# Antibody Fv mutations against a DUF503 domain-containing protein

The target was a DUF503 domain-containing protein from Myxococcia: MIVGACVVELHIEGAQSLKAKRGVIRSIVRRVRNEFNLAVSEIGGQDTWQYAALGLAAAGMDAATVRSVLERAGEFIEELHLARVLSADIEVVDLPHDERPWNPDGEEDEDED

Starting Fv, with heavy (HC) and light (LC) chains each numbered sequentially: VH: QVQLQESGPGLVKPSETLSLTCTVSGGSLNSGITAWGWIRQPPGKGLEWIGSIDSSGSTYYNPSLKSRVTISVDTSKNQFSLKMNSMTAADTAVYYCARIRQFHEFPTRRPRNSYVSYWGQGTLVTVSS VL: QSALTQPPSVSGAPGQRVAISCTGSSALIGPENNVHWYQQLPRTAPKLLIYGNNVRASGVPDRFSGSQSGTSASLVITGLQPEDEADYFCQSFDSSLNVLVFGTGTKVTVL

Computed backbone of the complex, before any changes:
């Protein structure tokens, strides 16, 4: 299984209160959730004027596809023109899973080497 | 909609320095997912990436051109520039400025899978006496 | 350095399917390296057509599609139209050298 994460750091230039900033961030999060099949969370800057950090996450079978959807989301956020993207750093990891078939009577298979 | 416009001389003498400027309108140079770059195309030939500069000021150059190329930014004019020293006839080409989408790998912050999202119209530069 | 190789030309009649290959080393095309495609109409600048192997840029018709497998990528045009007559370039990024690498280019002719 391929898992990807993207940390998107944002500058909200026009926000003159914490309330105004949070309104912009809620709008961005809602639009990303509507456009993409991604997990989206605000992960930092909740109490900082004009700054927020969003976490995006995806799972898939293939690293190029997982990376592509995260990049598309970063570009989508930039093109909303609601905030300036300061950074959008991506990490993709392979989390292996057991692909061996279920064997309900498969005792002692390891001993038959 | 972002627009990119190249400006500079169309004729350069051999051994002299080419200086081109790209004016960016409809967008800001300060984006953490964007680099600004130069690409050239000799008449009837393919595309060659020259180099780029990102929002942190990090520069990336084609190794074959690196010794004679400098890319810089003037944020007050929303412009970026190319200087290329020691021009020869082989440098005759159409020069494009470009917006490059550039995402970084965590934690190394190295760029990965960069691509040209928008191209300027191009300007022909001829190297001749 | 490393090159991305494309056929010099391909042709098809209107309505037909054409495919353009792009091949390179494992440093340029592989599981961690996306391939991007550009269309250059005669006497114009290139424009982004496909990025991230298979994502169409805004305004690109559904008849354009991209794929990547092994050290090869492909651009496919179905339902070929006269306005598709252009040069097409693939491109990848070598992360070890921080270099954008363009393919040799393919001229598509509509018969």
């Amino acid at each position: 299984m391929i898992v990807g994460a993207c940390v998107v750091e944002l500058h909200i230039e026009g926000a003159q209160s914490l309330k105004a900033k949070r309104g912009v961030i809620r709008s961005i999060v809602r639009r990303v959730r509507n456009e993409f099949n991604l997990a989206v969370s605000e992960i930092g800057g909740q109490d900082t004027w004009q700054y927020a950090a969003l976490g995006l996450a995806a799972a898939g079978m293939d690293a190029a596809t997982v990376r592509s959807v995260l990049e598309r989301a970063g570009e989508f956020i930039e093109e909303l023109h609601l905030a300036r993207v300061l950074s959008a750093d991506i990490e993709v990891v392979d989390l292996p899973h057991d692909e061996r078939p279920w064997n309900p009577d498969g005792e002692e298979d390891e001993d038959e080497d | 909609q972002v627009q990119l416009q190249e400006s500079g001389p169309g004729l350069v003498k051999p051994s002299e320095t080419l200086s081109l400027t790209c004016t960016v309108s409809g967008g800001s140079l300060n984006s953490g997912i964007t680099a600004w770059g130069w690409i050239r195309q000799p008449p009837g030939k393919g595309l060659e990436w020259i180099g780029s500069i990102d929002s942190s000021g990090s520069t990336y150059y084609n190794p074959s051109l690196k010794s004679r190329v400098t890319i810089s930014v003037d944020t007050s004019k929303n412009q970026f520039s190319l200087k290329m020293n020691s021009m020869t006839a082989a440098d005759t080409a159409v020069y494009y400025c470009a917006r490059i989408r550039q995402f970084h790998e965590f934690p190394t912050r190295r760029p990965r899978n960069s691509y040209v999202s928008y191209w300027g119209q191009g300007t022909l530069v001829t190297v001749s006496s | 350095q490393s090159a991305l190789t494309q056929p010099p030309s391909v042709s098809g009649a209107p309505g037909q399917r054409v495919a353009i290959s792009c091949t390179g080393s494992s440093a340029l095309i592989g599981p961690e390296n996306n391939v991007h495609w550009y269309q250059q109409l005669p006497r114009t600048a290139p424009k982004l057509l496909i990025y991230g192997n298979n994502v169409r840029a805004s305004g690109v018709p559904d008849r354009f599609s991209g794929s990547q497998s092994g050290t090869s990528a492909s651009l496919v045009i179905t339902g070929l139209q006269p306005e598709d007559e252009a040069d097409y370039f693939c491109q990848s990024f070598d992360s070890s050298l921080n270099v954008l690498v363009f393919g040799t280019g393919t001229k598509v002719t509509v018969l």

All structures and binding outcomes here came from a model, and none was measured.

## 1. HC position 106

The first candidate changed F to L at HC position 106 in CDR-H3, where phenylalanine packed against target E91 and made a backbone hydrogen bond with strand residue I90. It was a better predicted binder and became the running best. Leucine kept both interactions and added packing on target D89, suggesting a closer fit along the strand.

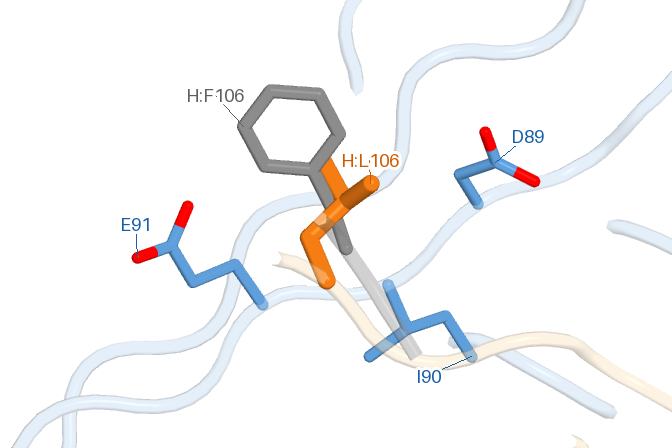
F to L at HC position 106 beside target D89, I90 and E91, with the old side chain gray, the new one orange and target residues blue. In every panel, a dashed line is a polar contact in that particular model; the discussion ignores those that don't recur across predictions.

## 2. HC position 103

Next came F to R at HC position 103, whose ring lay between target E71 on the helix and A88 and I90. Predicted binding was far weaker than for the running best. The model could not place the antibody reliably, perhaps because a charged side chain suited this largely nonpolar site poorly.

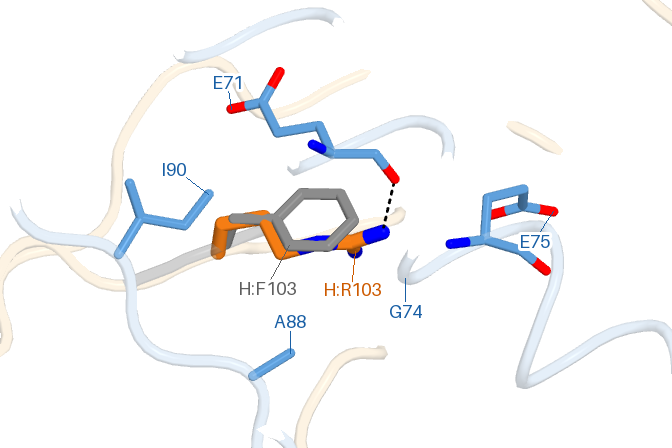
F to R at HC position 103, with target E71, G74, E75, A88 and I90.

## 3. HC position 103

F to Y at HC position 103 added a hydroxyl to the ring contacting target E71, A88 and I90. This was predicted to diminish binding greatly. Tyrosine retained that packing and hydrogen-bonded to the target backbone at E71 and E75, but HC I33 lost contact with E75. Accommodating the polar group may have cost more than its bonds returned.

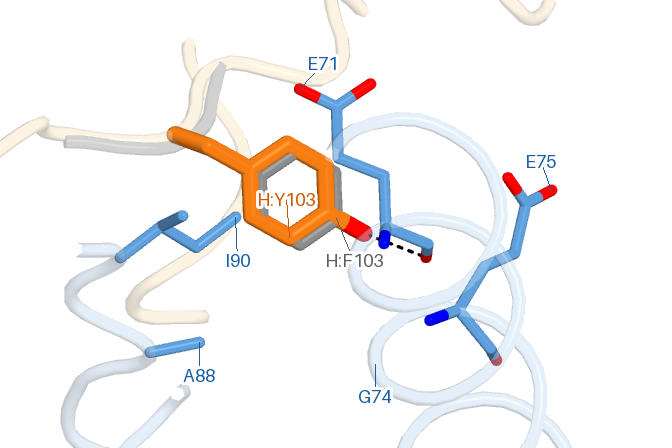
F to Y at HC position 103, with target E71, G74, E75, A88 and I90.

## 4. HC positions 32 and 115

This candidate combined G to V at HC position 32 with Y to R at HC position 115. The glycine had a backbone hydrogen bond with target V85, and the tyrosine hydrogen-bonded to E75. Predicted binding was stronger, and both mutations joined the running best.

Valine traded the backbone bond for packing on target V85, L86 and S87, while arginine formed salt bridges with E71 and E75. Either fuller coverage of the strand or charge matching on the acidic helix could explain the gain.

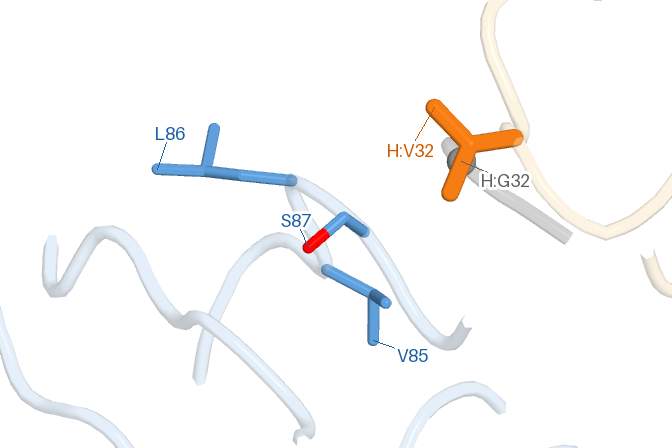
G to V at HC position 32, with target V85, L86 and S87.

## 5. LC position 31

In CDR-L1, P to D at LC position 31 replaced a residue that only grazed target A63, A64 and R67. Predicted binding was essentially unchanged, so proline stayed. Aspartate hydrogen-bonded to A64 through its backbone, and its side chain apparently added little.

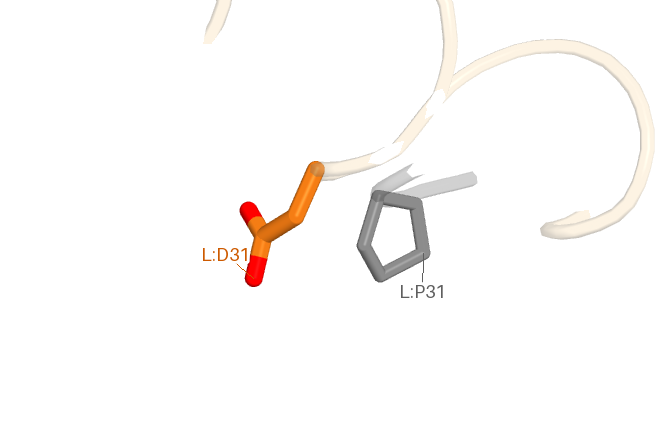
P to D at LC position 31, with no target residue near enough to be drawn.

## 6. HC position 105 and LC position 31

E to V at HC position 105 accompanied P to A at LC position 31. The glutamate packed on target R67 and I90 and formed a salt bridge with R67, while the proline lay at the interface margin. The candidate was a poorer predicted binder than the running best.

Valine scarcely reached R67 or I90, and alanine made a backbone bond with A64. Since aspartate was tolerated at LC position 31, losing the glutamate's charge and reach was the likelier cause.

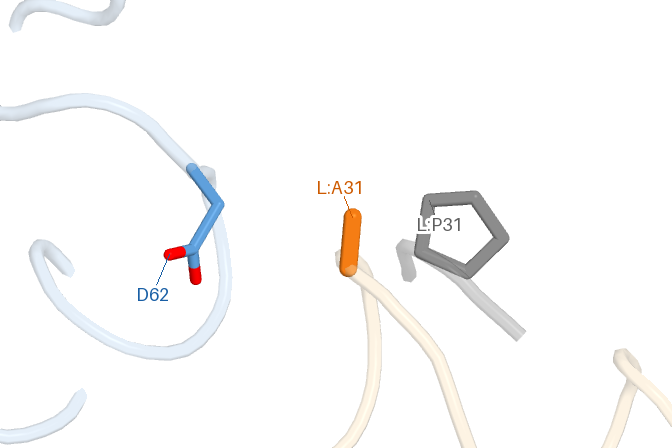
P to A at LC position 31, with target D62.

## 7. HC position 112 and LC position 53

The mutations were R to P at HC position 112, which packed against the like-charged target R67, and N to V at LC position 53, which brushed A64. The model found binding about equally likely, and neither was retained. Proline removed the repulsion but most of the contact too, valine packed on A64, and LC E32 lost its salt bridge with R67. These effects may have cancelled.

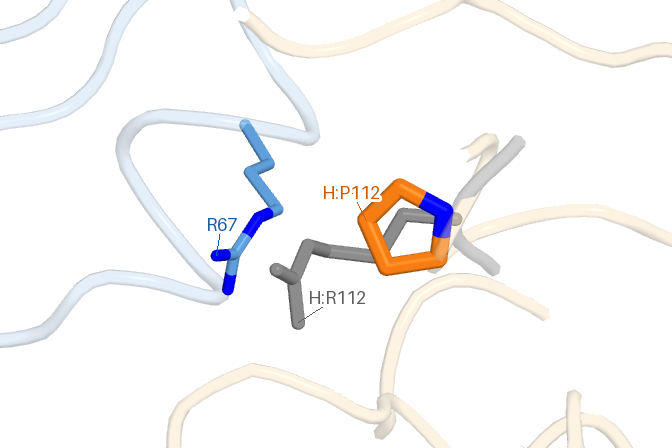
R to P at HC position 112, with target R67.

## 8. HC position 101 and LC position 55

R to K at HC position 101 was paired with V to T at LC position 55. The arginine formed salt bridges with target E75, E78 and E79, and the valine rested on R72. Predicted binding held level, leaving the running best in place. Lysine still paired with E75 and E78, while threonine hydrogen-bonded to S68 instead of packing on R72. Keeping a positive charge against the acidic cluster probably sufficed.

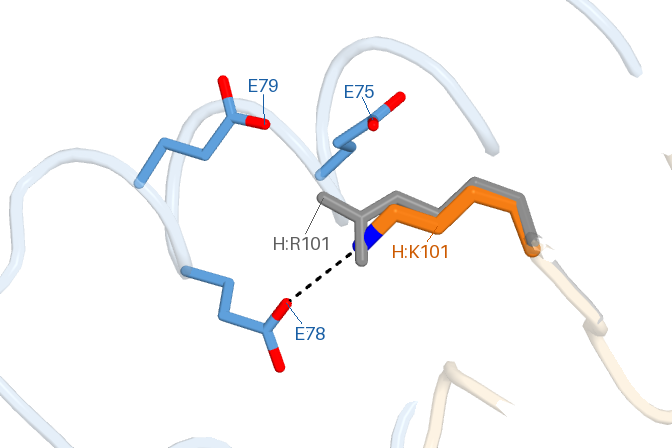
R to K at HC position 101, with target E75, E78 and E79.

## 9. LC position 34

N to R at LC position 34 lengthened a side chain that packed on target A64. The result was a predicted loss. Arginine kept that packing and added a salt bridge with D62 and hydrogen bonds to T65 and the A64 backbone. However, HC E105 came off target I90 and HC R115 off E71, suggesting that the bulkier residue disturbed the neighboring HC contacts.

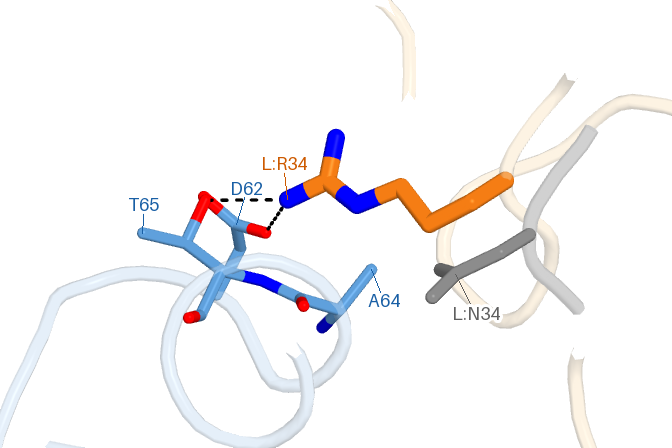
N to R at LC position 34, with target D62, A64 and T65.

## 10. HC positions 103 and 109

This candidate carried F to W at HC position 103 and R to L at HC position 109. The phenylalanine contacted target E71, G74, E75, A88 and I90, and the arginine formed a salt bridge with D89. It was less likely to bind, by the model, than the running best. Tryptophan missed A88, and leucine offered D89 only packing. Altered ring fit or the missing charge pair could have been responsible.

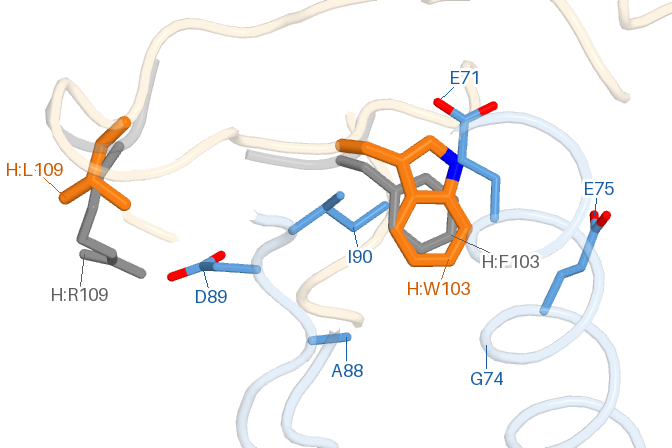
F to W and R to L at HC positions 103 and 109, with target E71, G74, E75, A88, D89 and I90.

## 11. HC positions 101 and 103

R to K at HC position 101, facing target E75, E78 and E79, was combined with F to R at HC position 103, wedged between helix and strand. A large predicted loss followed, and no dependable bound arrangement emerged. Candidates 2 and 8 pointed to the arginine at HC position 103 as the likely cause.

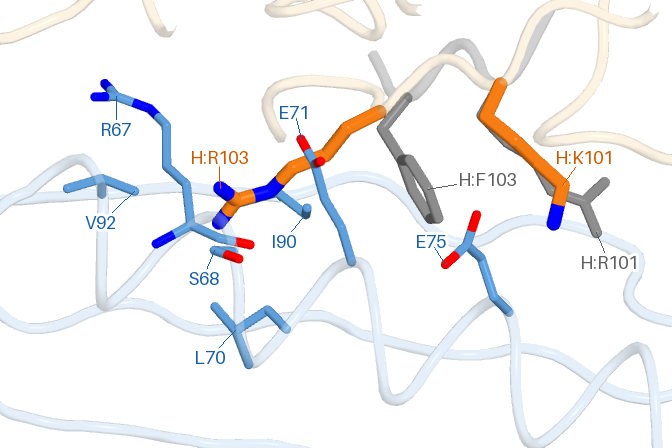
R to K and F to R at HC positions 101 and 103, overlaid on the earlier design's pose, with target R67, S68, L70, E71, E75, I90 and V92.

## 12. LC positions 34 and 52

N to G at LC position 34 came with G to K at LC position 52. The asparagine packed on target A64, and the glycine barely reached S68. This was a much poorer predicted binder than the running best.

The new glycine held no lasting contact. Lysine packed on S68 and E71 and formed a salt bridge with E71, but LC Y51 left target R72 and HC E105 left I90. Lost support at A64, crowding by lysine, or both may have unsettled the interface.

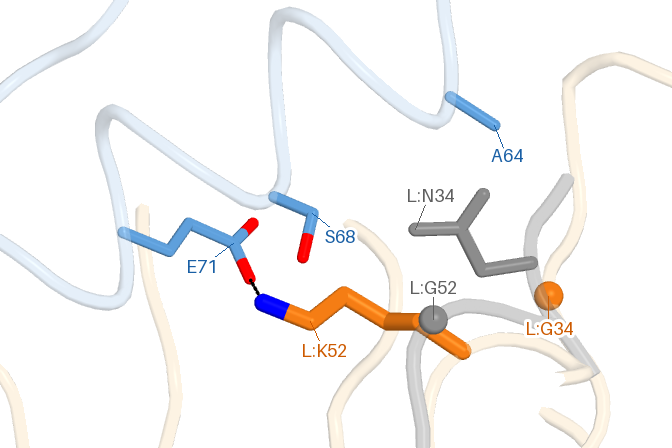
N to G and G to K at LC positions 34 and 52, with target A64, S68 and E71.

## 13. HC position 103

F to V at HC position 103 removed the ring spanning target E71, G74, E75, A88 and I90. Predicted binding was far weaker. Valine reached only E71 and I90, so a small nonpolar side chain probably left the site underfilled.

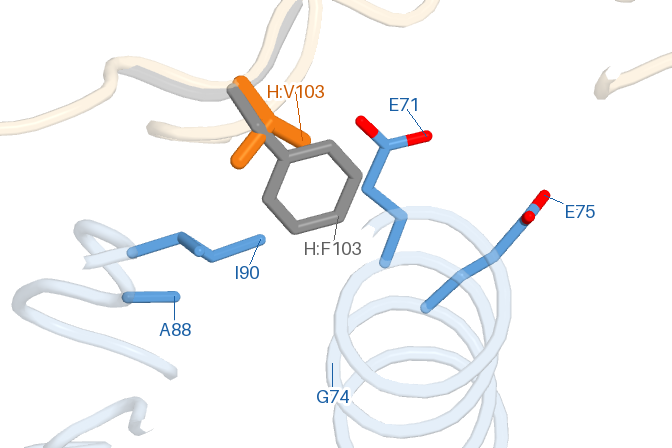
F to V at HC position 103, with target E71, G74, E75, A88 and I90.

## 14. LC positions 33 and 52

The mutations were N to T at LC position 33, which had no persistent target contact, and G to N at LC position 52, which skimmed target S68. Together they were predicted to boost binding, and both entered the running best.

Threonine lightly touched A64, while asparagine packed against S68 and hydrogen-bonded to it. HC N113 also engaged target E71, although the salt bridges from HC R115 to E71 and LC E32 to R67 disappeared. A compact polar residue plausibly suited S68, but neither mutation was tested alone.

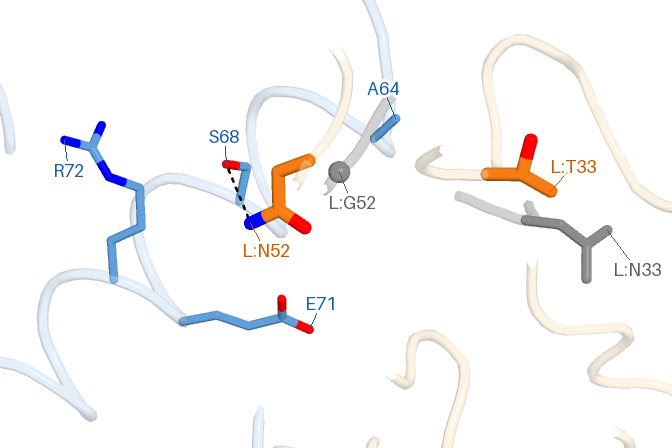
N to T and G to N at LC positions 33 and 52, with target A64, S68, E71 and R72.

## 15. HC position 106 and LC position 32

L to I at HC position 106 was paired with E to I at LC position 32. The leucine packed on target D89 and shared a backbone bond with I90, while the glutamate had a backbone hydrogen bond to R67. The candidate was far less likely to bind, by the model, and was dropped.

HC I106 kept leucine's contacts, but LC I32 only brushed A63 and A64, and HC E105 stopped packing on R67 and I90. Weaker support around R67 was a possible cause, though isoleucine's branching might also have strained CDR-H3.

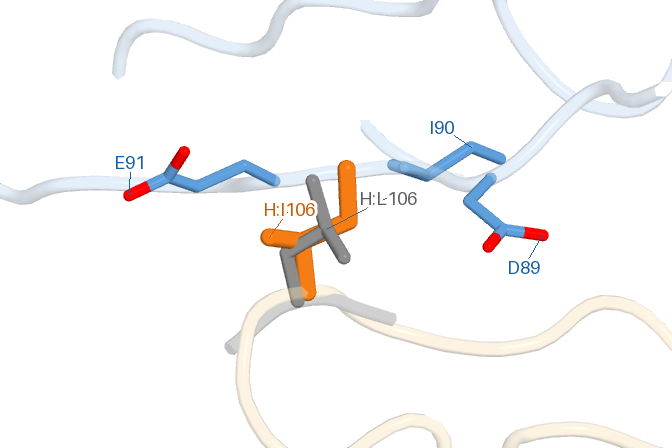
L to I at HC position 106, with target D89, I90 and E91.

## 16. HC positions 105 and 106

E to W at HC position 105 replaced the salt-bridge partner of target R67, and L to M at HC position 106 replaced the side chain lying on D89. Relative to the running best, this was predicted to diminish binding sharply.

Tryptophan packed on R67 and hydrogen-bonded to E71, and methionine spread across D89, I90 and E91. Yet the salt bridge was gone, and HC F103 slipped from target G74 and A88. The bulkier pair may have displaced that ring.

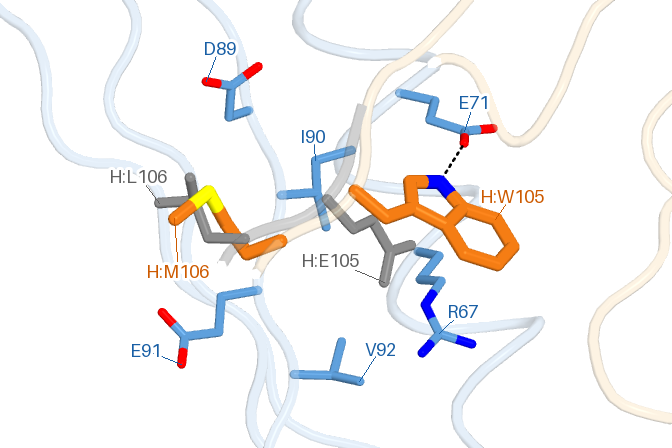
E to W and L to M at HC positions 105 and 106, with target R67, E71, D89, I90, E91 and V92.

## Final design and target preferences

Candidate 14 was the overall best and a far better predicted binder than the start. It carried HC V32, L106 and R115 and LC T33 and N52.

Final sequence: VH: QVQLQESGPGLVKPSETLSLTCTVSGGSLNSVITAWGWIRQPPGKGLEWIGSIDSSGSTYYNPSLKSRVTISVDTSKNQFSLKMNSMTAADTAVYYCARIRQFHELPTRRPRNSRVSYWGQGTLVTVSS VL: QSALTQPPSVSGAPGQRVAISCTGSSALIGPETNVHWYQQLPRTAPKLLIYNNNVRASGVPDRFSGSQSGTSASLVITGLQPEDEADYFCQSFDSSLNVLVFGTGTKVTVL

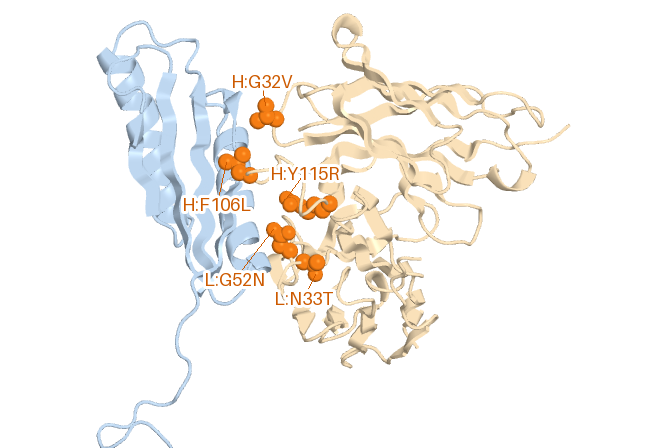
The final complex, with the target pale blue, the binder pale orange and side chains differing from the start as orange spheres.

The predictions favored phenylalanine at HC position 103, filling the site between the target helix and A88 and I90. Along the strand, they favored HC L106 and backbone pairing with I90. The target's E75, E78 and E79 suited a positive residue at HC position 101, and the best design also matched HC R115 to E75, HC R109 to D89 and HC E105 to R67. Among mutations tested only in pairs, the model favored those placing HC V32 against target V85 to S87 and LC N52 against S68.

The predictions argued against every replacement tried for HC F103, and against candidates that replaced HC E105, LC E32 or LC N34, although most of those carried a second mutation. New hydrogen bonds or salt bridges did not rescue candidates that disturbed the CDR-H3 packing.